The target is a DNA helicase Holliday junction RuvA type domain-containing protein from a Gammaproteobacteria bacterium.

Target sequence: MISRLQGKLLSRDAACVEVETSGGVVYEVEVPITVLQGLPSPGGSVELRTLQVVTESSIALYGFSSAHERLLFQRLLTATGVGAKLALAMMSTYSVERLARP

Starting minibinder sequence: SPLVRLDLLVLLIIEAYIRALARLGRSGRMPPAKAARLVRRFSRAARKNRRRYERRYRRALRRGESPLAQ

Modelled complex:
């Protein structure tokens, strides 16, 4: 179970990032916009709290800046009709909405 | 209660997403029929989460707890 990644940020493409660990393994990680906005330039150091989500058709890794954000994501996954991609979209949308409100 | 606060946050997140979908439908950035279908789908999810939140909130009050305190 991959729960934390620490390494260098190799690339970022929309909400998907690549993290190279010290062992040379590169992980593709999907992140909400708030996490993406807080990441360094490529080449910089990054630490993410991760959650591995396995379905019948896919295996994906999702990353967050804190354990609290990961827990929130996990709880959203328990909502009827909410899968991993949608949960990320909801978290990203909520963060933007919160910043726009006084 | 940490569980009550978490349930509230989940509800607020779902409701924010519903508002965003409605805006996309009104602006034409998403086909209005698609936006309406998604709004209906997630409104059902929001109602279920609201009932869960309300039940846990009331239970915390009956136990003499502060529902929204950590």
């Amino acid at each position: 179970m991959i729960s934390r990644l620490q390494g260098k940020l190799l690339s970022r493409d929309a909400a998907c990032v690549e993290v190279e660990t010290s062992g040379g393994v590169v992980y593709e990680v999907e992140v909400p916009i708030t996490v993406l906005q807080g990441l360094p330039s490529p080449g910089g150091s990054v630490e993410l709290r991760t959650l591995q989500v396995v379905t019948e058709s896919s295996i994906a890794l999702y990353g967050f800046s804190s354990a609290h954000e990961r827990l929130l994501f996990q709880r959203l996954l328990t909502a009827t009709g909410v899968g991993a991609k949608l949960a990320l979209a909801m978290m990203s949308t909520y963060s933007v909405e919160r910043l726009a409100r006084p | 209660s940490p569980l009550v606060r978490l349930d509230l946050l989940v509800l607020l997140i779902i409701e924010a997403y519903i508002r965003a979908l409605a805006r996309l439908g009104r602006s034409g950035r998403m086909p209005p029929a698609k936006a309406a279908r998604l709004v209906r789908r997630f409104s059902r999810a929001a109602r279920k989460n609201r009932r869960r939140y309300e039940r846990r909130y009331r239970r915390a009050l009956r136990r003499g707890e502060s529902p929204l305190a950590q």

All structures and binding changes described here are computational predictions, not experimental observations.

The first candidate carries I14L, in the binder's first helix, and the verdict is reduced predicted binding. Neither it nor the starting design can be placed reliably on the target, so no contact explains the result. The starting design remains the best design so far.

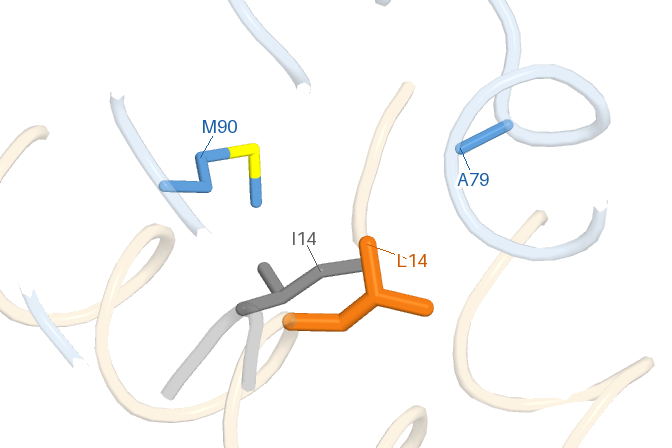
Binder substitution I14L near target A79 and M90, with the old side chain gray, the new one orange and target residues blue. Each close-up shows one of several predicted models, with close polar atoms joined by dashes; some don't hold up in repeat predictions, and the text doesn't count them.

Following Y17R, also in the first helix, the binder is expected to bind less tightly. An aromatic ring gives way to a flexible, positively charged chain, but the docking is too uncertain to show why this matters. Tyrosine stays.

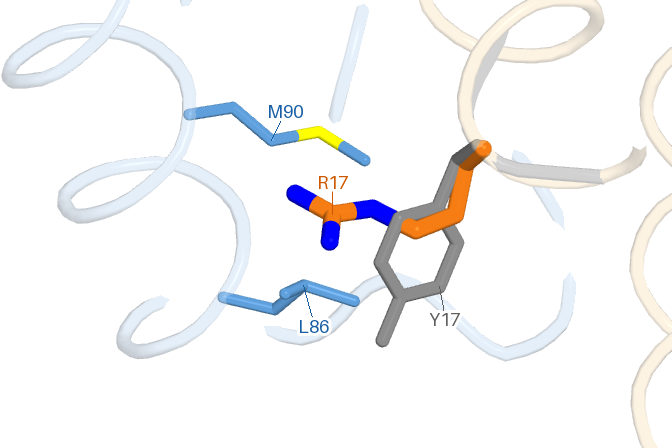
Y17R near target L86 and M90, with the old binder laid onto the new pose.

The complex with the I13L variant is predicted to be weaker than that of the best design so far. This first-helix substitution only moves a branch of the side chain, and without a dependable pose its cost is unexplained. It is discarded.

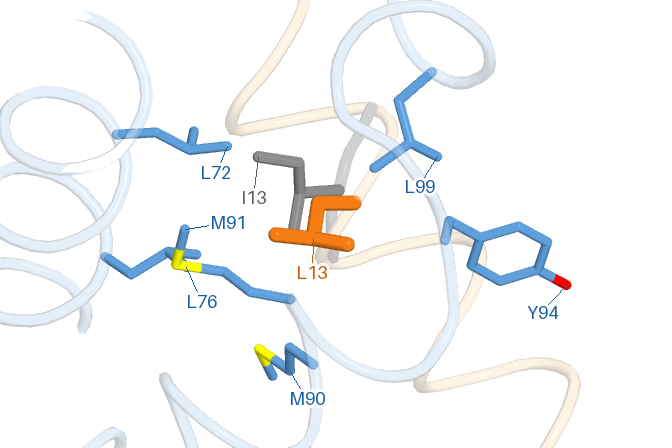
I13L with target L72, L76, M90, M91, Y94 and L99.

With L9I, predicted binding holds steady. The first helix trades one hydrophobic side chain for another of equal size, the binder's placement remains unresolved, and leucine is retained.

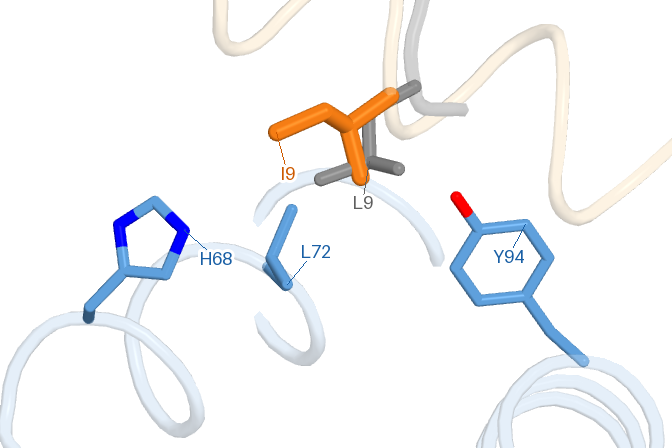
L9I with target H68, L72 and Y94.

The verdict on V10W is reduced predicted binding. Tryptophan adds considerable bulk to the first helix, but again there are no trustworthy contacts to interpret. The starting design still stands.

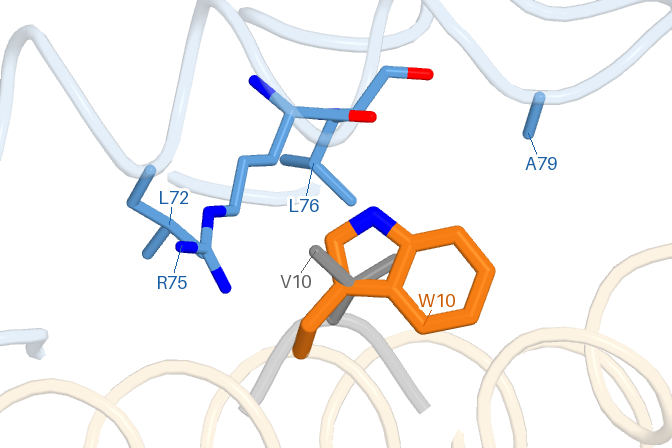
V10W with target L72, R75, L76 and A79.

Following L12R, the binder is expected to bind far more tightly. It now has an interpretable pose, in which the new arginine on the first helix only grazes target Y94. So light a contact cannot explain the gain, although replacing a hydrophobic residue with a charged one may help favor a single orientation. This candidate becomes the best design so far.

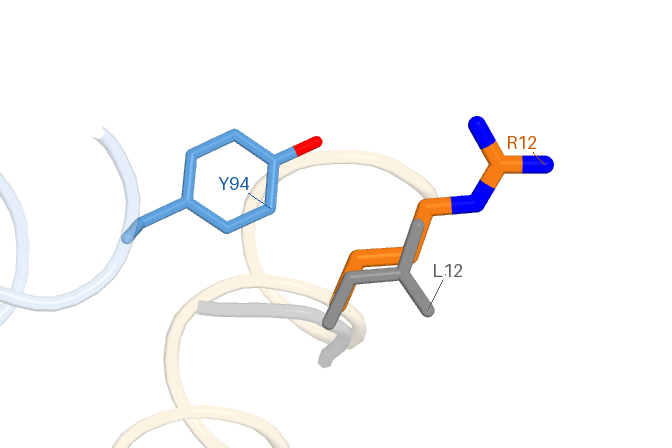
L12R beside target Y94.

The complex with the N49E variant is predicted to be much tighter still. In the binder's second helix, the asparagine has no consistent partner, whereas the glutamate rests against target A79. That contact alone seems too small for the effect, and the added negative charge may suit the nearby target R75. N49E is carried forward with L12R.

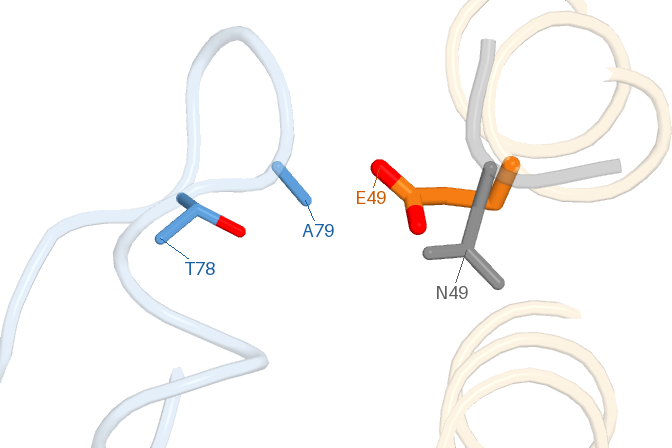
N49E beside target T78 and A79.

With L9R, predicted binding weakens. The binder's leucine lies against target L72 and Y94, and arginine keeps only L72. Binder K48 gains a hydrogen bond to target T80, but binder E49 and R52 lose their contacts with target A79 and T78. A charged group probably suits this hydrophobic surface poorly, and leucine stays.

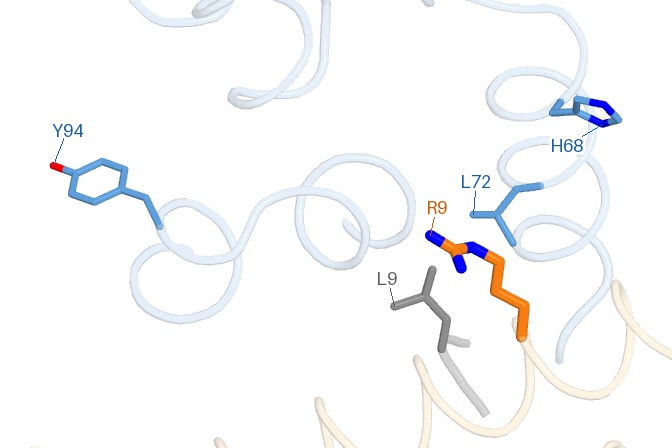
L9R with target H68, L72 and Y94.

The verdict on Y17H is improved predicted binding. The tyrosine touches target L86, M90 and T93, while the smaller histidine touches M90 and Y94 and forms a hydrogen bond to Y94. Binder L9 moves from target Y94 onto V96, L99 and A100, although binder I13 and I14 each give up some contact. A compact polar ring appears to let the helix seat better, which the long arginine tried earlier may not allow. Y17H joins the best design so far.

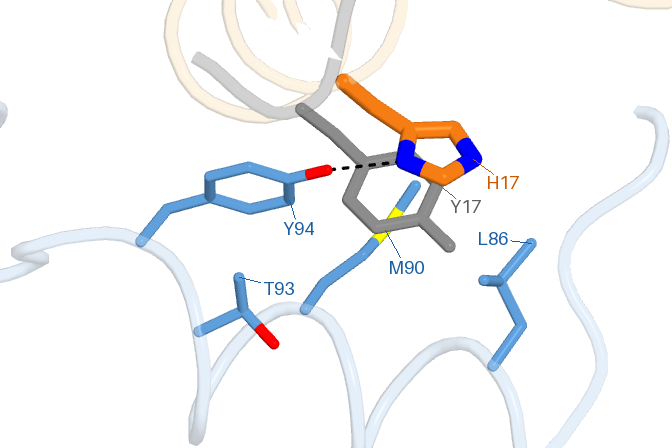
Y17H with target L86, M90, T93 and Y94.

Following R12I, the binder is expected to bind less tightly. In the current pose, binder R12 lies along target L99 and forms hydrogen bonds to the backbone of L99 and R101. Isoleucine cannot make these bonds and only brushes L99, and the hydrogen bond from binder H17 to target Y94 also disappears. The lost polar anchoring is a likely cause, and arginine is kept.

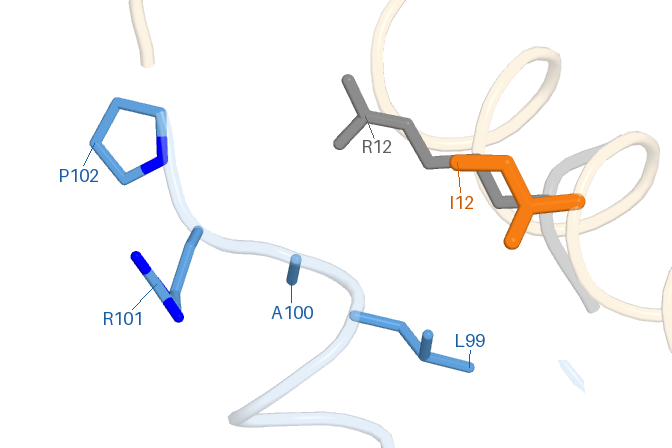
R12I with target L99, A100, R101 and P102.

The complex with the L6H variant is predicted to be much weaker than that of the best design so far. Early in the binder's first helix, leucine sits against target L71, L72 and R75. Histidine keeps the two leucines and gains hydrogen bonds to target H68 and its backbone, but leaves R75. The new bonds apparently fail to repay the cost of placing a polar group on a hydrophobic patch, and the candidate is set aside.

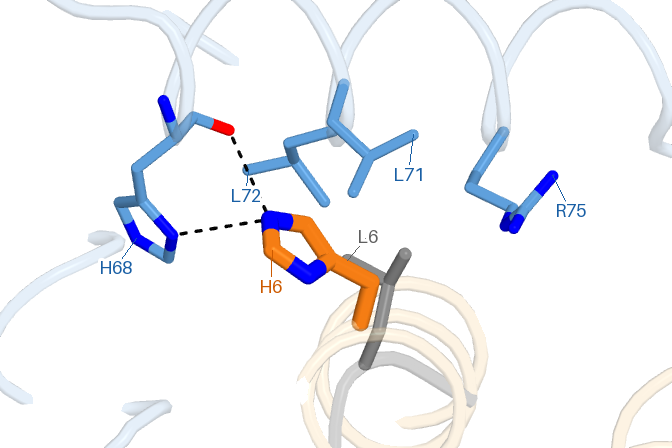
L6H with target H68, L71, L72 and R75.

With F42R, predicted binding weakens. The phenylalanine on the binder's second helix covers target G81 and L86, whereas arginine retains only L86. A flat ring probably fits better over the backbone that glycine leaves exposed. New contacts from binder V10 to target L76 and from binder R52 to target T78 do not compensate, so phenylalanine stays.

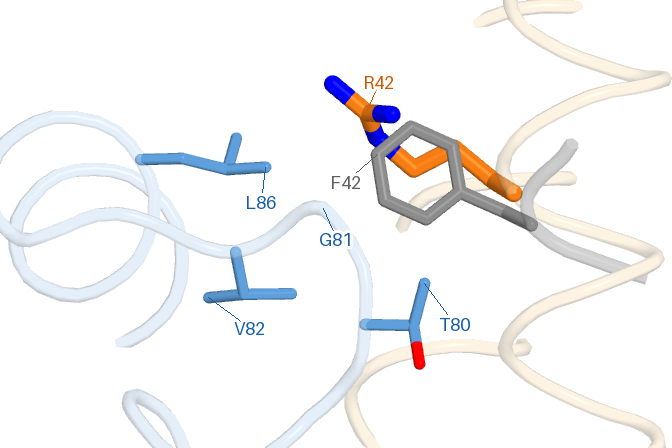
F42R with target T80, G81, V82 and L86.

The verdict on I13W is greatly reduced predicted binding. The binder's isoleucine fits against target L72 and M90. Tryptophan leaves M90, spreads across L72, L76, M91, Y94, V96 and L99, and forms a hydrogen bond to the Y94 backbone. Meanwhile, binder L9 loses target V96 and binder H17 loses its hydrogen bond. Since even leucine fares worse in the starting design, this site seems sensitive to shape as well as size. Isoleucine is retained.

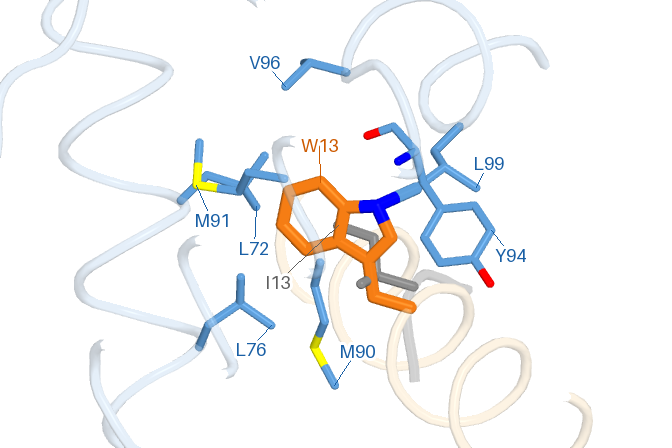
I13W with target L72, L76, M90, M91, Y94, V96 and L99.

Following L6Q, the binder is expected to bind less tightly. Like histidine, glutamine keeps target L71 and L72, gains a hydrogen bond to H68 and gives up R75. The penalty is smaller, perhaps because glutamine is more flexible, but both results suggest a preference for a nonpolar side chain. Leucine stays.

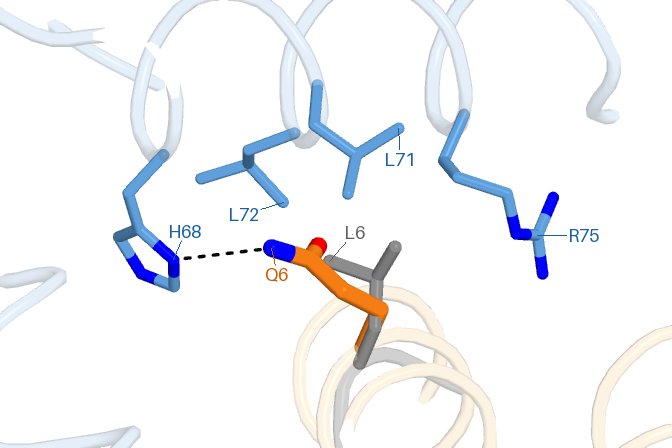
L6Q with target H68, L71, L72 and R75.

The complex with the K48V variant is predicted to be about as tight as that of the best design so far. The second-helix lysine only skims target T80, and valine has no lasting contact. Binder R52 trades its contact with target R75 for a hydrogen bond to T78. Position 48 appears peripheral, and the substitution is not adopted.

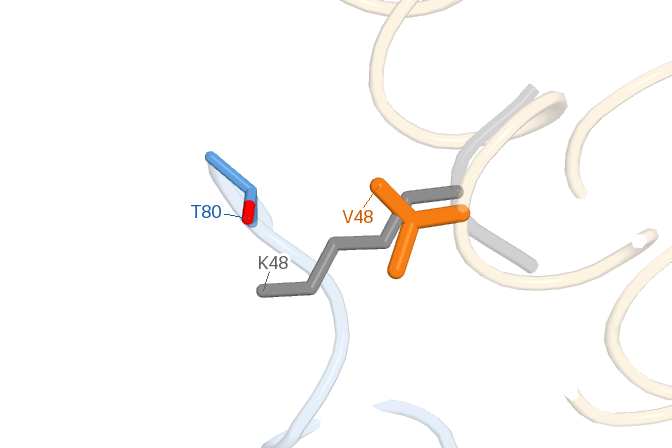
K48V beside target T80.

With L9A, predicted binding weakens sharply. The binder's leucine spans target L72, V96, L99 and A100, but alanine reaches only L72. The pose shifts, and binder R12 loses its backbone hydrogen bonds, which a new salt bridge between binder R19 and target E97 does not offset. Together with the isoleucine and arginine results, this suggests that hydrophobic bulk here holds the helix in place. Leucine is kept.

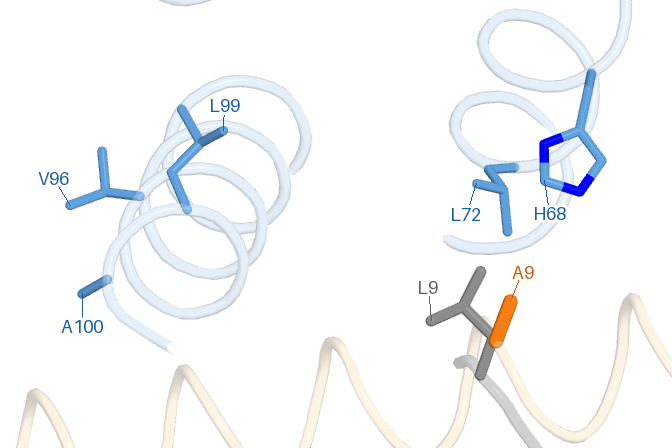
L9A with target H68, L72, V96, L99 and A100.

The verdict on R12L, which restores the starting residue, is reduced predicted binding. Leucine preserves the contact with target L99 but cannot bond to the backbone of L99 or R101, and binder A20 loses target Y94. As with isoleucine, a purely hydrophobic side chain seems unable to replace arginine's polar tip, so arginine stays.

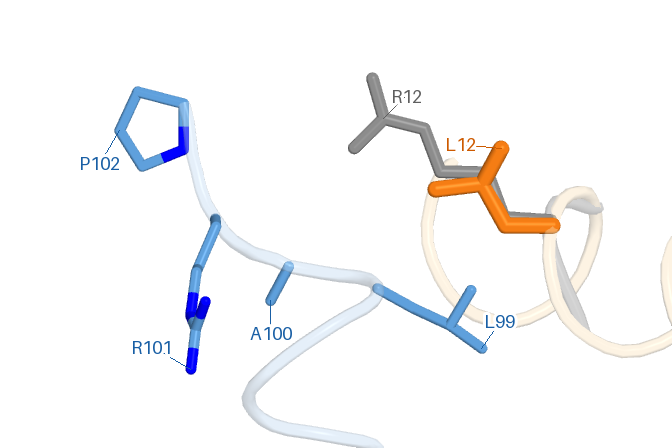
R12L with target L99, A100, R101 and P102.

Following R5A, the binder is expected to bind about as tightly as before. The arginine near the start of the first helix forms a hydrogen bond to the backbone of target A100, while alanine has no stable partner. That bond evidently adds little, perhaps because water can replace it at the edge of the interface. The best design so far is unchanged.

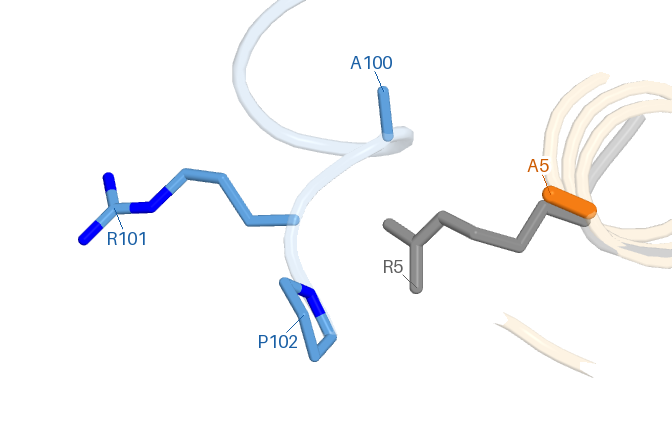
R5A with target A100, R101 and P102.

The complex with the I14W variant is predicted to be weaker than that of the best design so far. The binder's isoleucine lightly touches target A79, whereas tryptophan reaches L76, A79, V82 and M90. The pose shifts, however, and binder L9 leaves target V96, L99 and A100 for Y94. The large ring seems to gain its contacts at the expense of a more valuable fit, though bulk cannot explain the earlier leucine result. Isoleucine is retained.

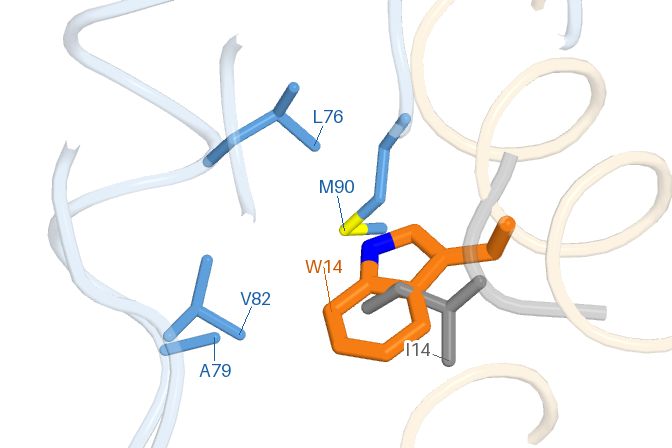
I14W with target L76, A79, V82 and M90.

The best design overall therefore carries L12R+Y17H+N49E. It has a confidently modelled interface and is predicted to bind far better than the starting design.

Final sequence: SPLVRLDLLVLRIIEAHIRALARLGRSGRMPPAKAARLVRRFSRAARKERRRYERRYRRALRRGESPLAQ

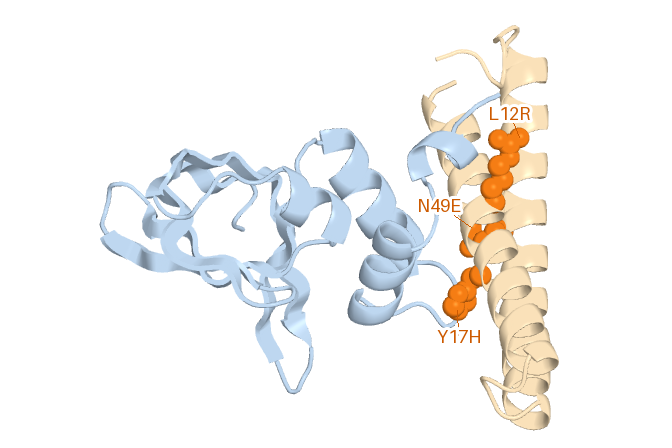
The whole final complex, with the target pale blue, the binder pale orange and side chains that differ from the start as orange spheres.

For this target, the predictions favor a helix that lays medium-sized aliphatic side chains on a hydrophobic surface: binder L6 on target L71 and L72, L9 on L72, V96, L99 and A100, and I13 on L72 and M90. Alongside these, they favor arginine at binder position 12 to reach the backbone of target L99 and R101, and histidine at 17 to bond with target Y94. On the second helix, they favor phenylalanine at 42 over target G81 and L86, and glutamate at 49, which in the final model joins binder D7 in forming salt bridges with target R75. Binder positions 5 and 48 appear tolerant.

The predictions disfavor polar or charged side chains at binder positions 6, 9 and 42, a small one at 9, aliphatic ones at 12, and tryptophan at 10, 13 or 14. Extra contacts or hydrogen bonds are not expected to help when they disturb the fit of the residues that carry the interface.